An exposed β-strand beside a helix poses a mixed chemical problem: its backbone needs hydrogen-bond partners, its hydrophobic side chains need cover, and the surrounding charges must be paired or left in water. This site on PqqD, the peptide chaperone of pyrroloquinoline quinone biosynthesis from Alphaproteobacteria, presented that problem to a 126-residue nanobody. All structures and binding outcomes here were computed, not measured.

Target sequence: MRPEIAAGSVPRLPRHVKLRHDKARDRWLILVPERVLVPDDTAVAVLSRVDGTRSVQEIAEDLAQTYQAPVDVILKDSVALLQDLADKGFLAVTEANHA

Starting nanobody: QVQLVETGGGLVQPGGSLRLSCTASGFTFSNHAMNWVRQAPGKGLEWLSGISGSGSITYYADSVKGRFTISRDNAKNTLYLQMNSLQPDDTAVYFCAKEPESAGVMEVSVGGADYWGQGTQVTVSS

The two are predicted to dock like this:
């Protein structure tokens, strides 16, 4: 069962998913069982903030300040990225109803 | 209909160069990461290189890093592979492959592609 990702979702990387730097190629990689994925720079920025404690909204607000970009655009792009990973089984959520 | 048509293969001497092209149609080319994959005689498929939809990210297998360059021209719906310093073990059929639409992530594997072309033969022989 794959979660639906929304602004209030609290994403985390499952134990079988690792974000690693490939020094030889100067690229970040997402390592999963039997597969390797290459995120673009924006995806790396989002994924480096995925910690199981911050919501997607909070991550987007941090990115908006850091890159001086519209939070609404970052939020939309972050949700799309995280939903794509969740659909592939490479992202989990902590319960979204914590408030 | 998705179509991928590879051209530019042929016979080349060791140390030589070739440039492969792949013309794409039937989908929004710029929204999809693209790959080059080859199959040498009697061997399985080998993933060689990938490029993100915008062209901003490229990645290469160790076997071709430093010798091959992937690029794309989104205005022409065309993917390229510049192959330099070719050796006999580069002899293979070379396939252009398309990944599904993705949100900022491309895959380093043959299994990430959903469509291939028919391939173009590259033969490196003295």
């Amino acid at each position: 069962m794959r979660p639906e990702i929304a602004a209030g979702s609290v994403p985390r990387l499952p134990r079988h998913v690792k974000l690693r730097h490939d020094k030889a190629r100067d690229r970040w990689l997402i390592l999963v069982p039997e597969r390797v994925l290459v995120p673009d720079d924006t995806a790396v920025a989002v994924l480096s903030r995925v910690d199981g404690t911050r919501s997607v909204q909070e991550i987007a607000e941090d990115l908006a300040q850091t890159y001086q970009a519209p939070v609404d655009v970052i939020l939309k792009d972050s949700v799309a990225l995280l939903q794509d990973l969740a659909d592939k089984g490479f992202l989990a959520v902590t319960e979204a109803n914590h408030a | 209909q998705v179509q991928l048509v590879e051209t530019g293969g042929g016979l080349v001497q060791p140390g030589g160069s070739l440039r492969l092209s792949c013309t794409a149609s039937g989908f929004t080319f710029s929204n999809h990461a693209m790959n080059w994959v080859r199959q040498a005689p009697g061997k399985g498929l080998e993933w060689l290189s990938g490029i993100s939809g915008s062209g901003s990210i490229t990645y290469y297998a160790d076997s071709v890093k430093g010798r091959f360059t992937i690029s794309r021209d989104n205005a022409k719906n065309t993917l390229y592979l510049q192959m330099n310093s070719l050796q006999p073990d580069d002899t293979a059929v070379y396939f252009c492959a398309k990944e599904p639409e993705s949100a900022g992530v491309m895959e380093v594997s043959v299994g990430g592609a959903d469509y291939w072309g028919q391939g173009t033969q590259v033969t490196v022989s003295s």

Numbering runs sequentially along each chain, without an antibody scheme. In the starting model, the binder's CDR3 loop lay along the strand, with Gly104, Met106 and Val108 pairing backbone to backbone with target Asp40, Val38 and Val36. CDR2 met the patch around target Arg25 and Arg27. A script chose the replacements, always making them in the parent sequence, the best design up to that point.

## Trial 1

Y59A/A103V/G104R altered both loops. Tyr59 had hydrogen-bonded to target Asp22 and rested on Arg25, Arg27, Leu29 and Val38; Ala103 had touched target Ala80 and Leu81; Gly104 had paired with target Asp40. The combination was predicted to be damaging. Arg104 formed salt bridges with target Asp40 and Asp77, but Ala59 and Val103 only grazed the surface. Losing the aromatic ring may have outweighed the new charge pairs.

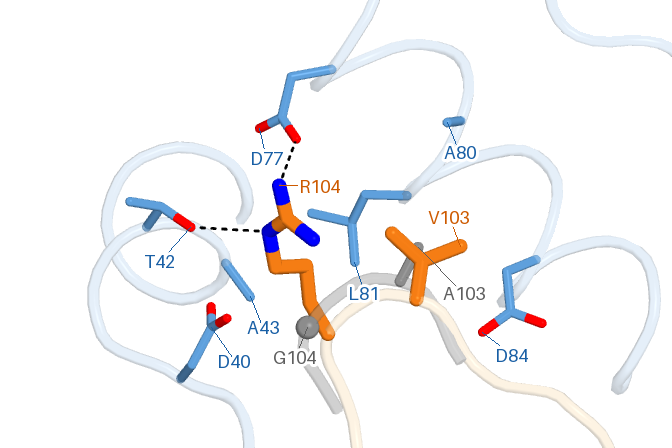
G104R and A103V near target Asp40, Asp77 and Leu81, with old side chains gray, new ones orange and target residues blue. Here and below, any dashes link polar atoms that lie close in one sampled model; the text goes by what most predictions agree on, which may be fewer bonds.

## Trial 2

Before I57Q/A103I/E107W, Ile57 lay against target Arg27 and Asp40, Ala103 met the helix, and Glu107 formed a salt bridge with target Arg35. These replacements were predicted to be severely damaging. No reliable binding arrangement emerged; the lost charge and added bulk were both possible causes.

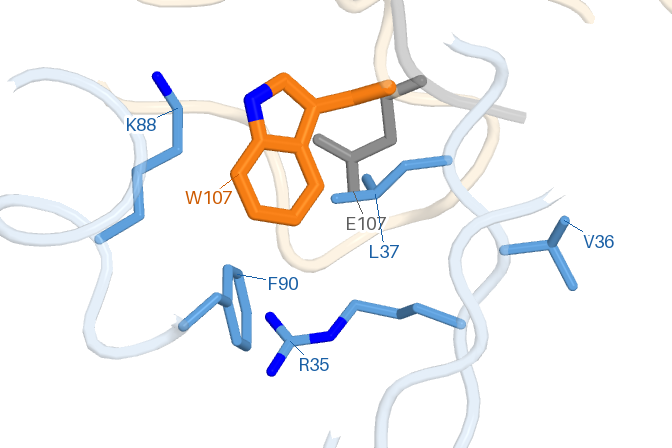
E107W with target Arg35, Leu37 and Lys88.

## Trial 3

E101R reversed the charge of a CDR3 residue that had no persistent target contact. It was predicted to be damaging. The complex became uncertain, which the contacts did not explain.

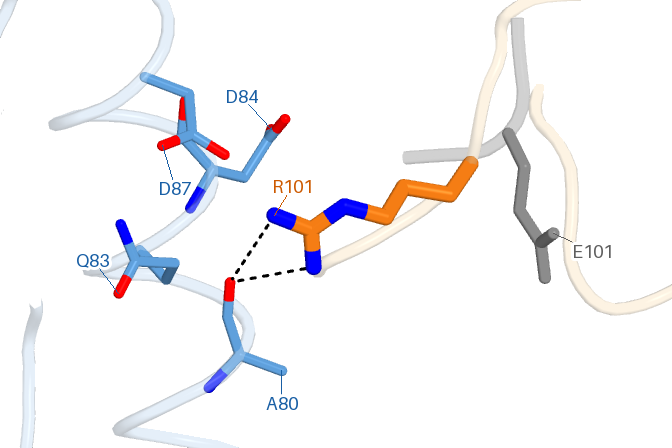
E101R with target Gln83, Asp84 and Asp87.

## Trial 4

Y59M/G104V/M106Y changed the tyrosine over target Leu29 and the residues paired with target Asp40 and Val38. The set was predicted to be highly damaging, and the nanobody could not be placed reliably. A branched residue in place of flexible glycine might have strained the loop, though no replacement was isolated.

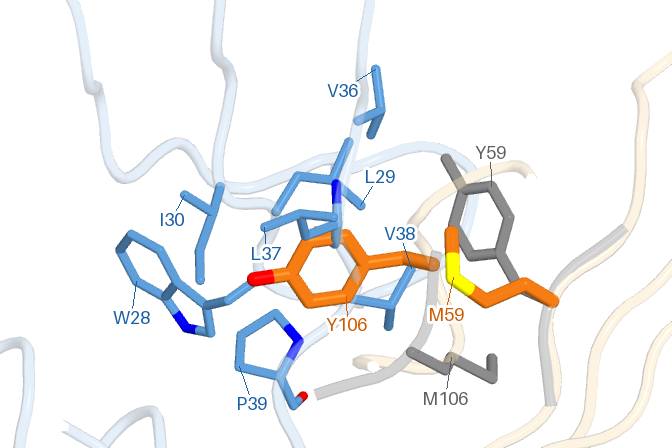
Y59M and M106Y, overlaid on the earlier pose, near target Leu29 and Val38.

## Trial 5

S102D/V105I/V110P fell within CDR3, where Ser102 had brushed target Asp84 and Lys88, Val105 had sat on target Leu37 and Pro39, and Val110 had lacked a steady partner. Together they were predicted to be strongly damaging. Without a dependable structure, repulsion between binder Asp102 and target Asp84 remained a conjecture.

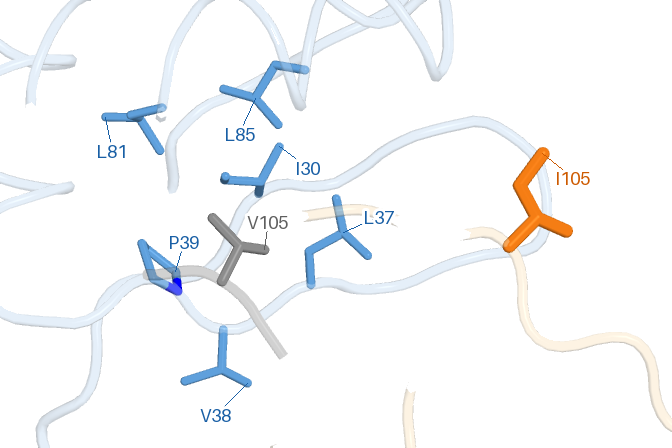
V105I, overlaid on the earlier pose, near target Leu37 and Pro39.

## Trial 6

I57D put an acid in CDR2 where isoleucine had contacted target Arg27 and Asp40. The replacement was predicted to be damaging. Docking became uncertain, perhaps because nonpolar contact was lost and the carboxylate faced target Asp40.

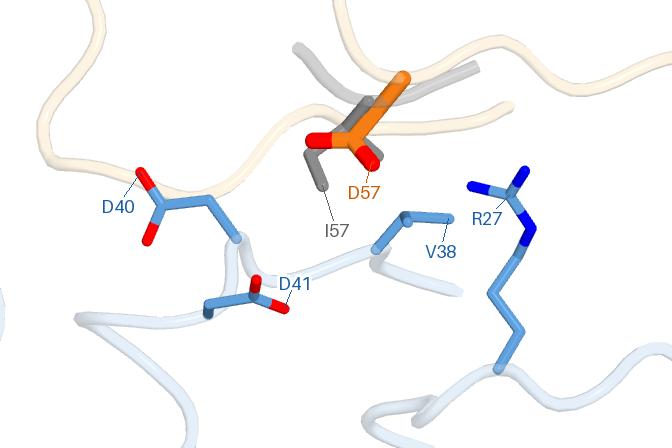
I57D with target Arg27 and Asp40.

## Trial 7

I57L/A103D/V105L changed side chains that had rested, respectively, on target Arg27 and Asp40, Ala80 and Leu81, and Leu37 and Pro39. This trio was predicted to be severely damaging. No trustworthy complex resulted. An acid near target Asp84 and the different branching of leucine were both plausible liabilities.

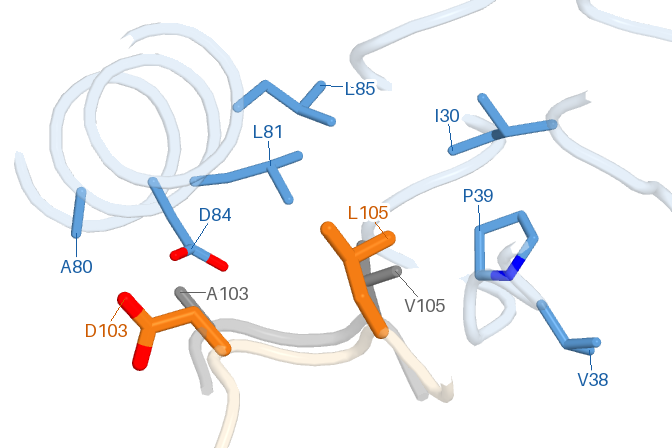
V105L and A103D with target Pro39, Leu81 and Asp84.

## Trial 8

E101R/V105Y/G111D enlarged the valine on target Leu37 and Pro39 and changed two CDR3 residues without lasting contacts. It was predicted to be advantageous, and all three replacements entered the parent sequence.

Tyr105 kept the strand contacts and reached the helix, lying against target Leu81, Asp84 and Leu85 and hydrogen-bonding to Asp84 and Lys88. Binder Arg101 remained unengaged, and Asp111 skimmed target Arg35. Binder Glu107 gained a salt bridge to target Lys88, while Tyr59 lost its bond to target Asp22. Tyr105 seemed suited to a hydrophobic patch with a charged rim, offering a ring for one and a hydroxyl for the other, but the gain belonged to the whole set.

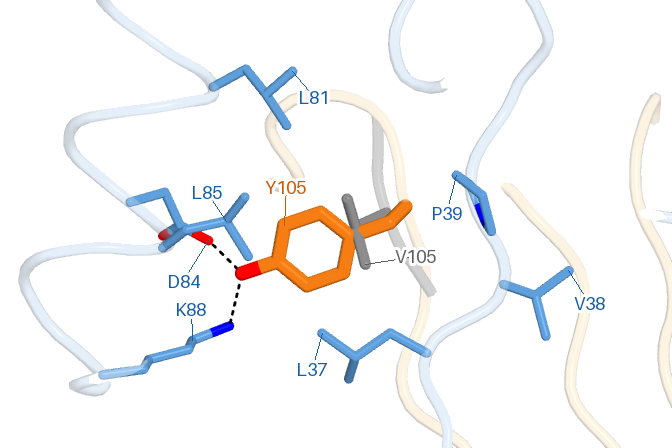
V105Y with target Leu37, Pro39, Leu81, Asp84 and Lys88.

## Trial 9

G104Y/Y105L/V108I replaced that bridging tyrosine and the residues paired with target Asp40 and Val36. The result was predicted to be damaging. Backbone pairing survived, Tyr104 hydrogen-bonded to target Asp77, and Ile108 reached target Val38. Leu105, however, could not bond to target Asp84 or Lys88, a loss that the added contacts may not have repaid.

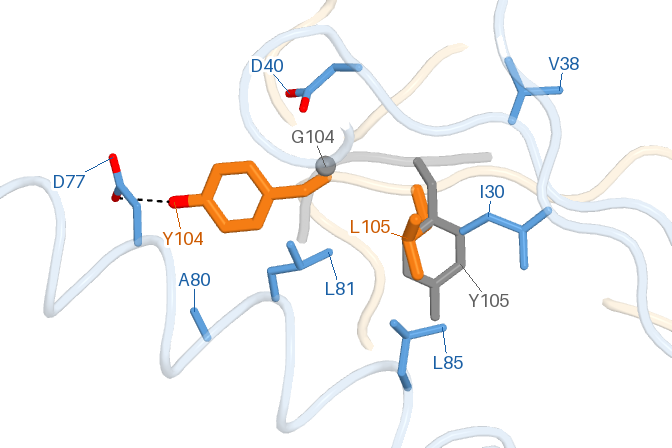
Y105L and G104Y with target Asp40, Asp77, Leu81 and Leu85.

## Trial 10

Y59N/Y105F/E107Y removed the ring covering target Leu29, the hydroxyl near target Asp84, and the acid bridging target Arg35 and Lys88. It was predicted to be very damaging, leaving no credible docking. Several anchors probably weakened at once, so the hydroxyl's own worth stayed unknown.

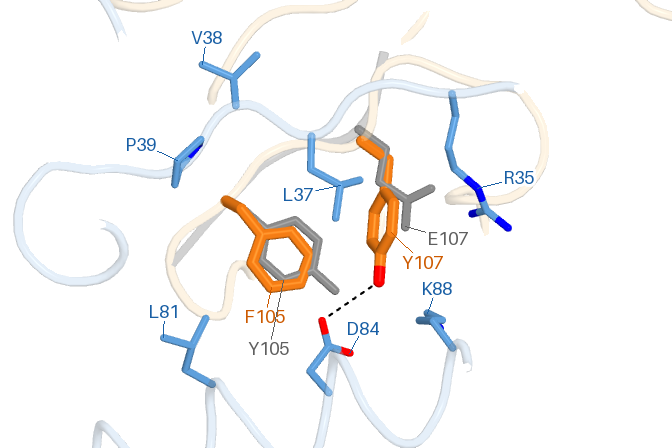
Y105F and E107Y with target Arg35, Asp84 and Lys88.

## Trial 11

Before I57T/T58Y/D111L, Ile57 touched target Asp40, the Thr58 backbone bonded to target Arg27, and Asp111 lightly met target Arg35. The variant was predicted to be highly damaging to binding. Its placement was unresolved; disturbed CDR2 packing was one possible reason.

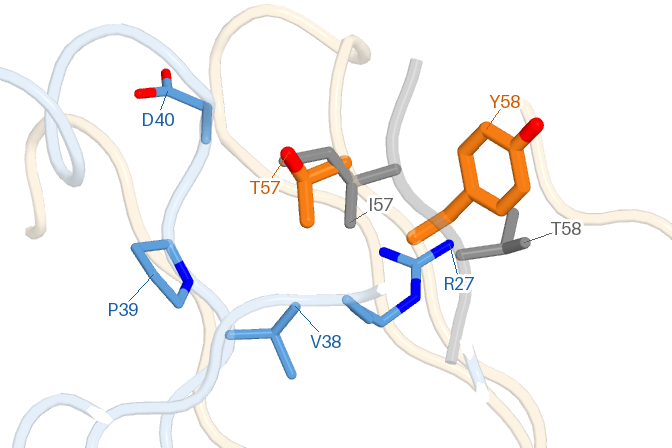
I57T and T58Y with target Arg27 and Asp40.

## Trial 12

S52N lengthened a CDR2 side chain that had no stable target contact. Predicted to be advantageous, it joined the parent sequence. Asn52 only just reached target Asp40, too little contact to explain the gain.

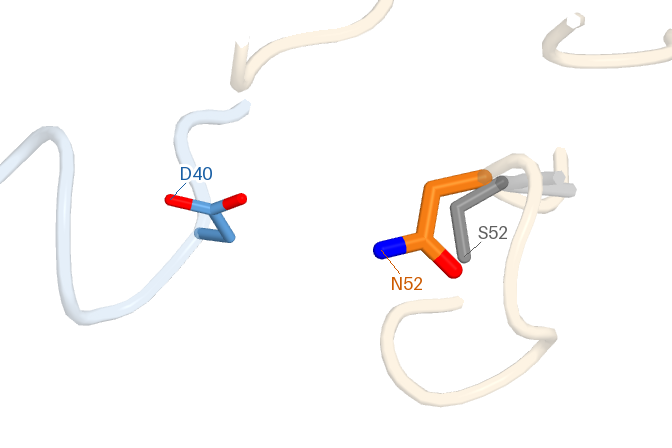
S52N beside target Asp40.

## Trial 13

I57F/Y105R/E107D changed the isoleucine on target Asp40, the tyrosine spanning strand and helix, and the glutamate between target Arg35 and Lys88. These were predicted to be severely damaging, and no convincing complex formed. Placing arginine's charge among the target's leucines may have contributed.

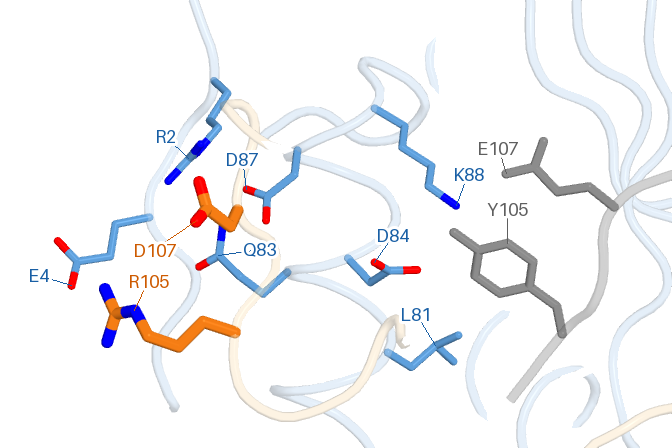
Y105R and E107D, overlaid on the earlier pose, with target Leu81, Asp84 and Lys88.

## Trial 14

E107D alone shortened the acid that had bridged target Arg35 and Lys88 and touched Leu37. It was predicted to be tolerated, with essentially no change, and the parent sequence kept glutamate. Asp107 lost target Lys88 but retained the Arg35 salt bridge and added packing there, which perhaps compensated.

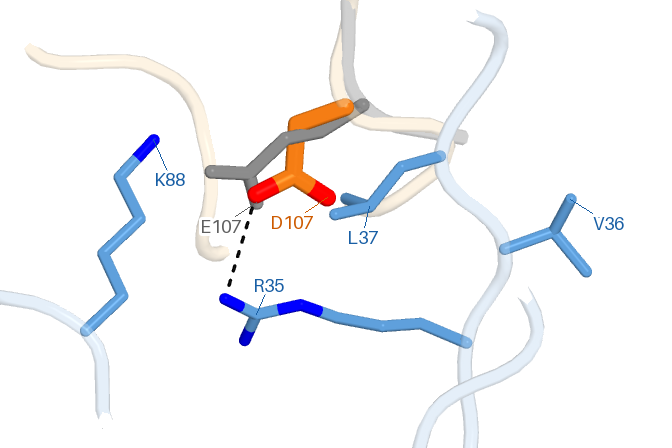
E107D with target Arg35, Leu37 and Lys88.

## Trial 15

N52S/Y59G/Y105M restored serine near target Asp40 and replaced the tyrosines on the target's Arg25 patch and helix. The combination was predicted to be strongly damaging. Gly59 retained only a faint contact with target Arg27. Met105 lay among target Ile30, Leu37, Leu81 and Leu85 but made no hydrogen bonds. Both tyrosines were probably missed, and the reversion may have added to the cost.

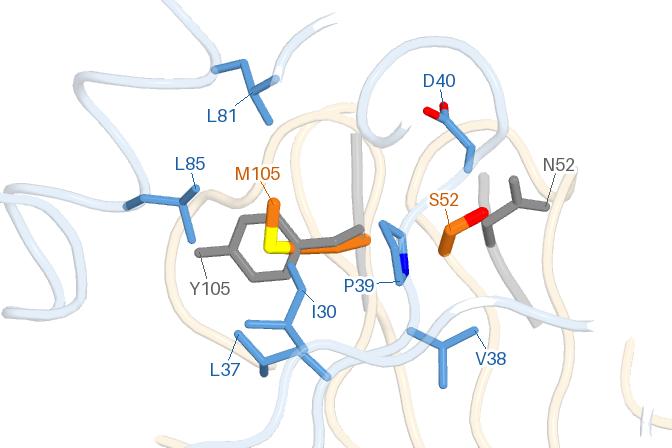
Y105M and N52S with target Ile30, Leu37, Asp40 and Leu81.

## Trial 16

S109D placed an acid where a CDR3 serine had rested against target Arg35. This single replacement was predicted to be severely damaging. Asp109 scarcely met the arginine and formed no salt bridge. Crowding another negative charge between binder Glu107 and Asp111 may have unsettled the loop.

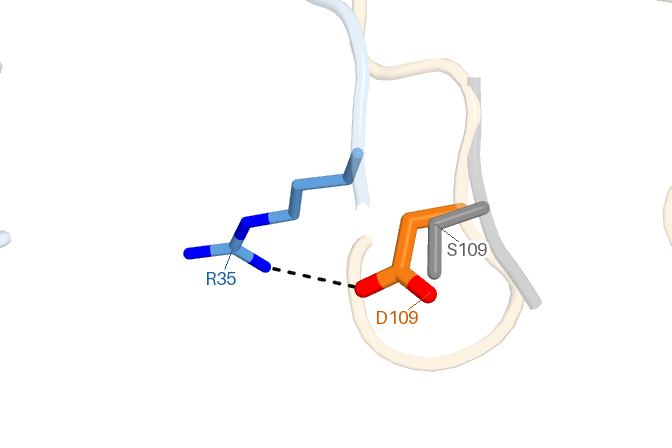
S109D beside target Arg35.

## Trial 17

V108L extended a residue that had both paired with and leaned on target Val36. It was predicted to be damaging. Leu108 kept those contacts and added target Val38, so contacts alone gave no explanation. Valine's stronger preference for a β-strand conformation may have mattered.

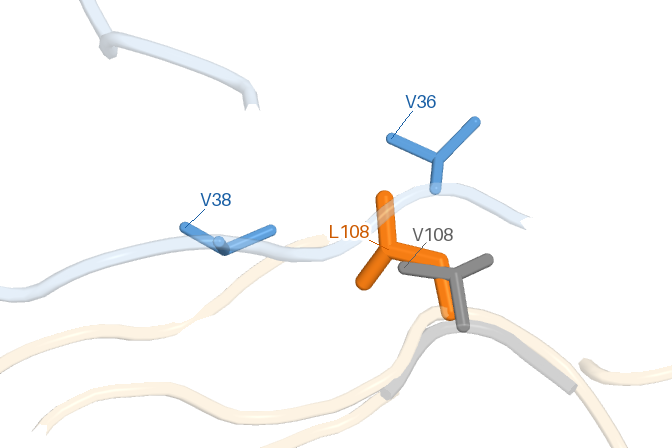
V108L with target Val36 and Val38.

## Trial 18

A103T/E107D/V110P changed the alanine on target Ala80 and Leu81, the glutamate bridging target Arg35 and Lys88, and an unengaged valine. The set was predicted to be advantageous and was carried into the parent sequence.

Thr103 kept the helix contacts and added a hydrogen bond to target Asp84. Asp107 held target Arg35, while Pro110 found no steady partner. Since E107D alone had been neutral, the gain plausibly came from the new bond, stiffening of the loop by proline, or the replacements acting together.

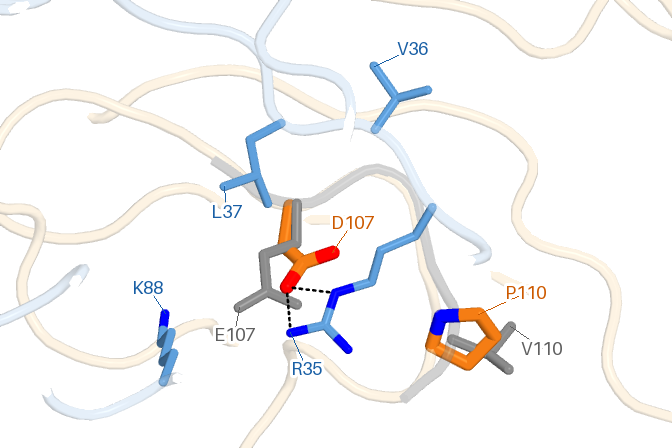
E107D and V110P with target Arg35, Leu37 and Lys88.

## Trial 19

Y105K substituted a flexible cation for the ring that had covered target Leu37, Pro39, Leu81 and Leu85 and bonded to Asp84 and Lys88. It was predicted to be highly damaging, with no reliable complex. Lysine probably covered the hydrophobic patch poorly and may have repelled target Lys88.

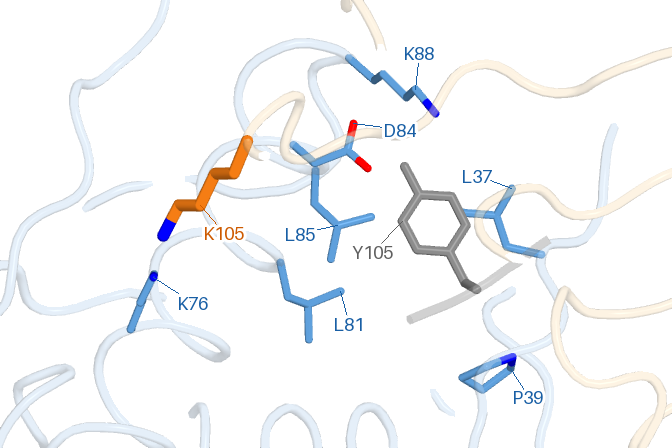
Y105K, overlaid on the earlier pose, near target Leu37, Leu81, Asp84 and Lys88.

## The resulting design

The best design came from trial 18, carried S52N/E101R/A103T/V105Y/E107D/V110P/G111D, and was predicted to bind far better than the start, with a confidently modelled interface.

Final sequence: QVQLVETGGGLVQPGGSLRLSCTASGFTFSNHAMNWVRQAPGKGLEWLSGINGSGSITYYADSVKGRFTISRDNAKNTLYLQMNSLQPDDTAVYFCAKEPRSTGYMDVSPDGADYWGQGTQVTVSS

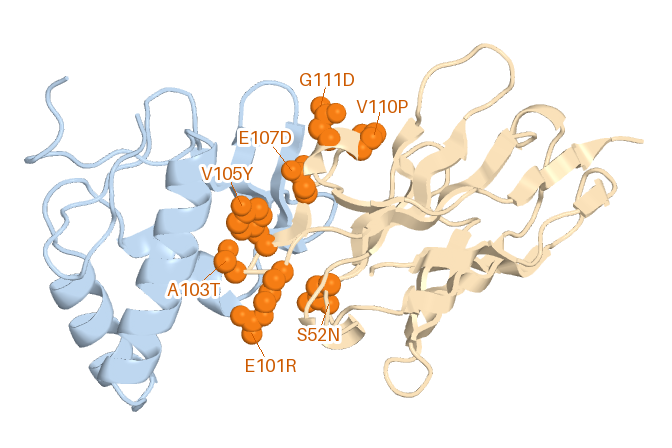
The final complex, with the target pale blue, the binder pale orange and side chains differing from the start as orange spheres.

The predictions favored a CDR3 whose backbone paired with the target strand through Gly104, Met106 and Val108. Tyr105 linked strand to helix with its ring and hydroxyl, and every variant that removed it fared worse. Either acid served at binder position 107 opposite target Arg35, and small, polar Thr103 suited the helix as part of a combination. In CDR2, the models favored aromatic Tyr59, nonpolar Ile57 and Asn52, while framework Asp62 paired with target Arg25.

The predictions argued against aspartate at binder positions 57 or 109, lysine at 105 and leucine at 108. Larger residues at 104 and loss of Tyr59 also looked unfavorable, although they were tested only alongside other replacements. Extra contacts or a nearby opposite charge did not suffice: the favored designs preserved the strand pairing and covered the hydrophobic patch while hydrogen-bonding to its charged rim.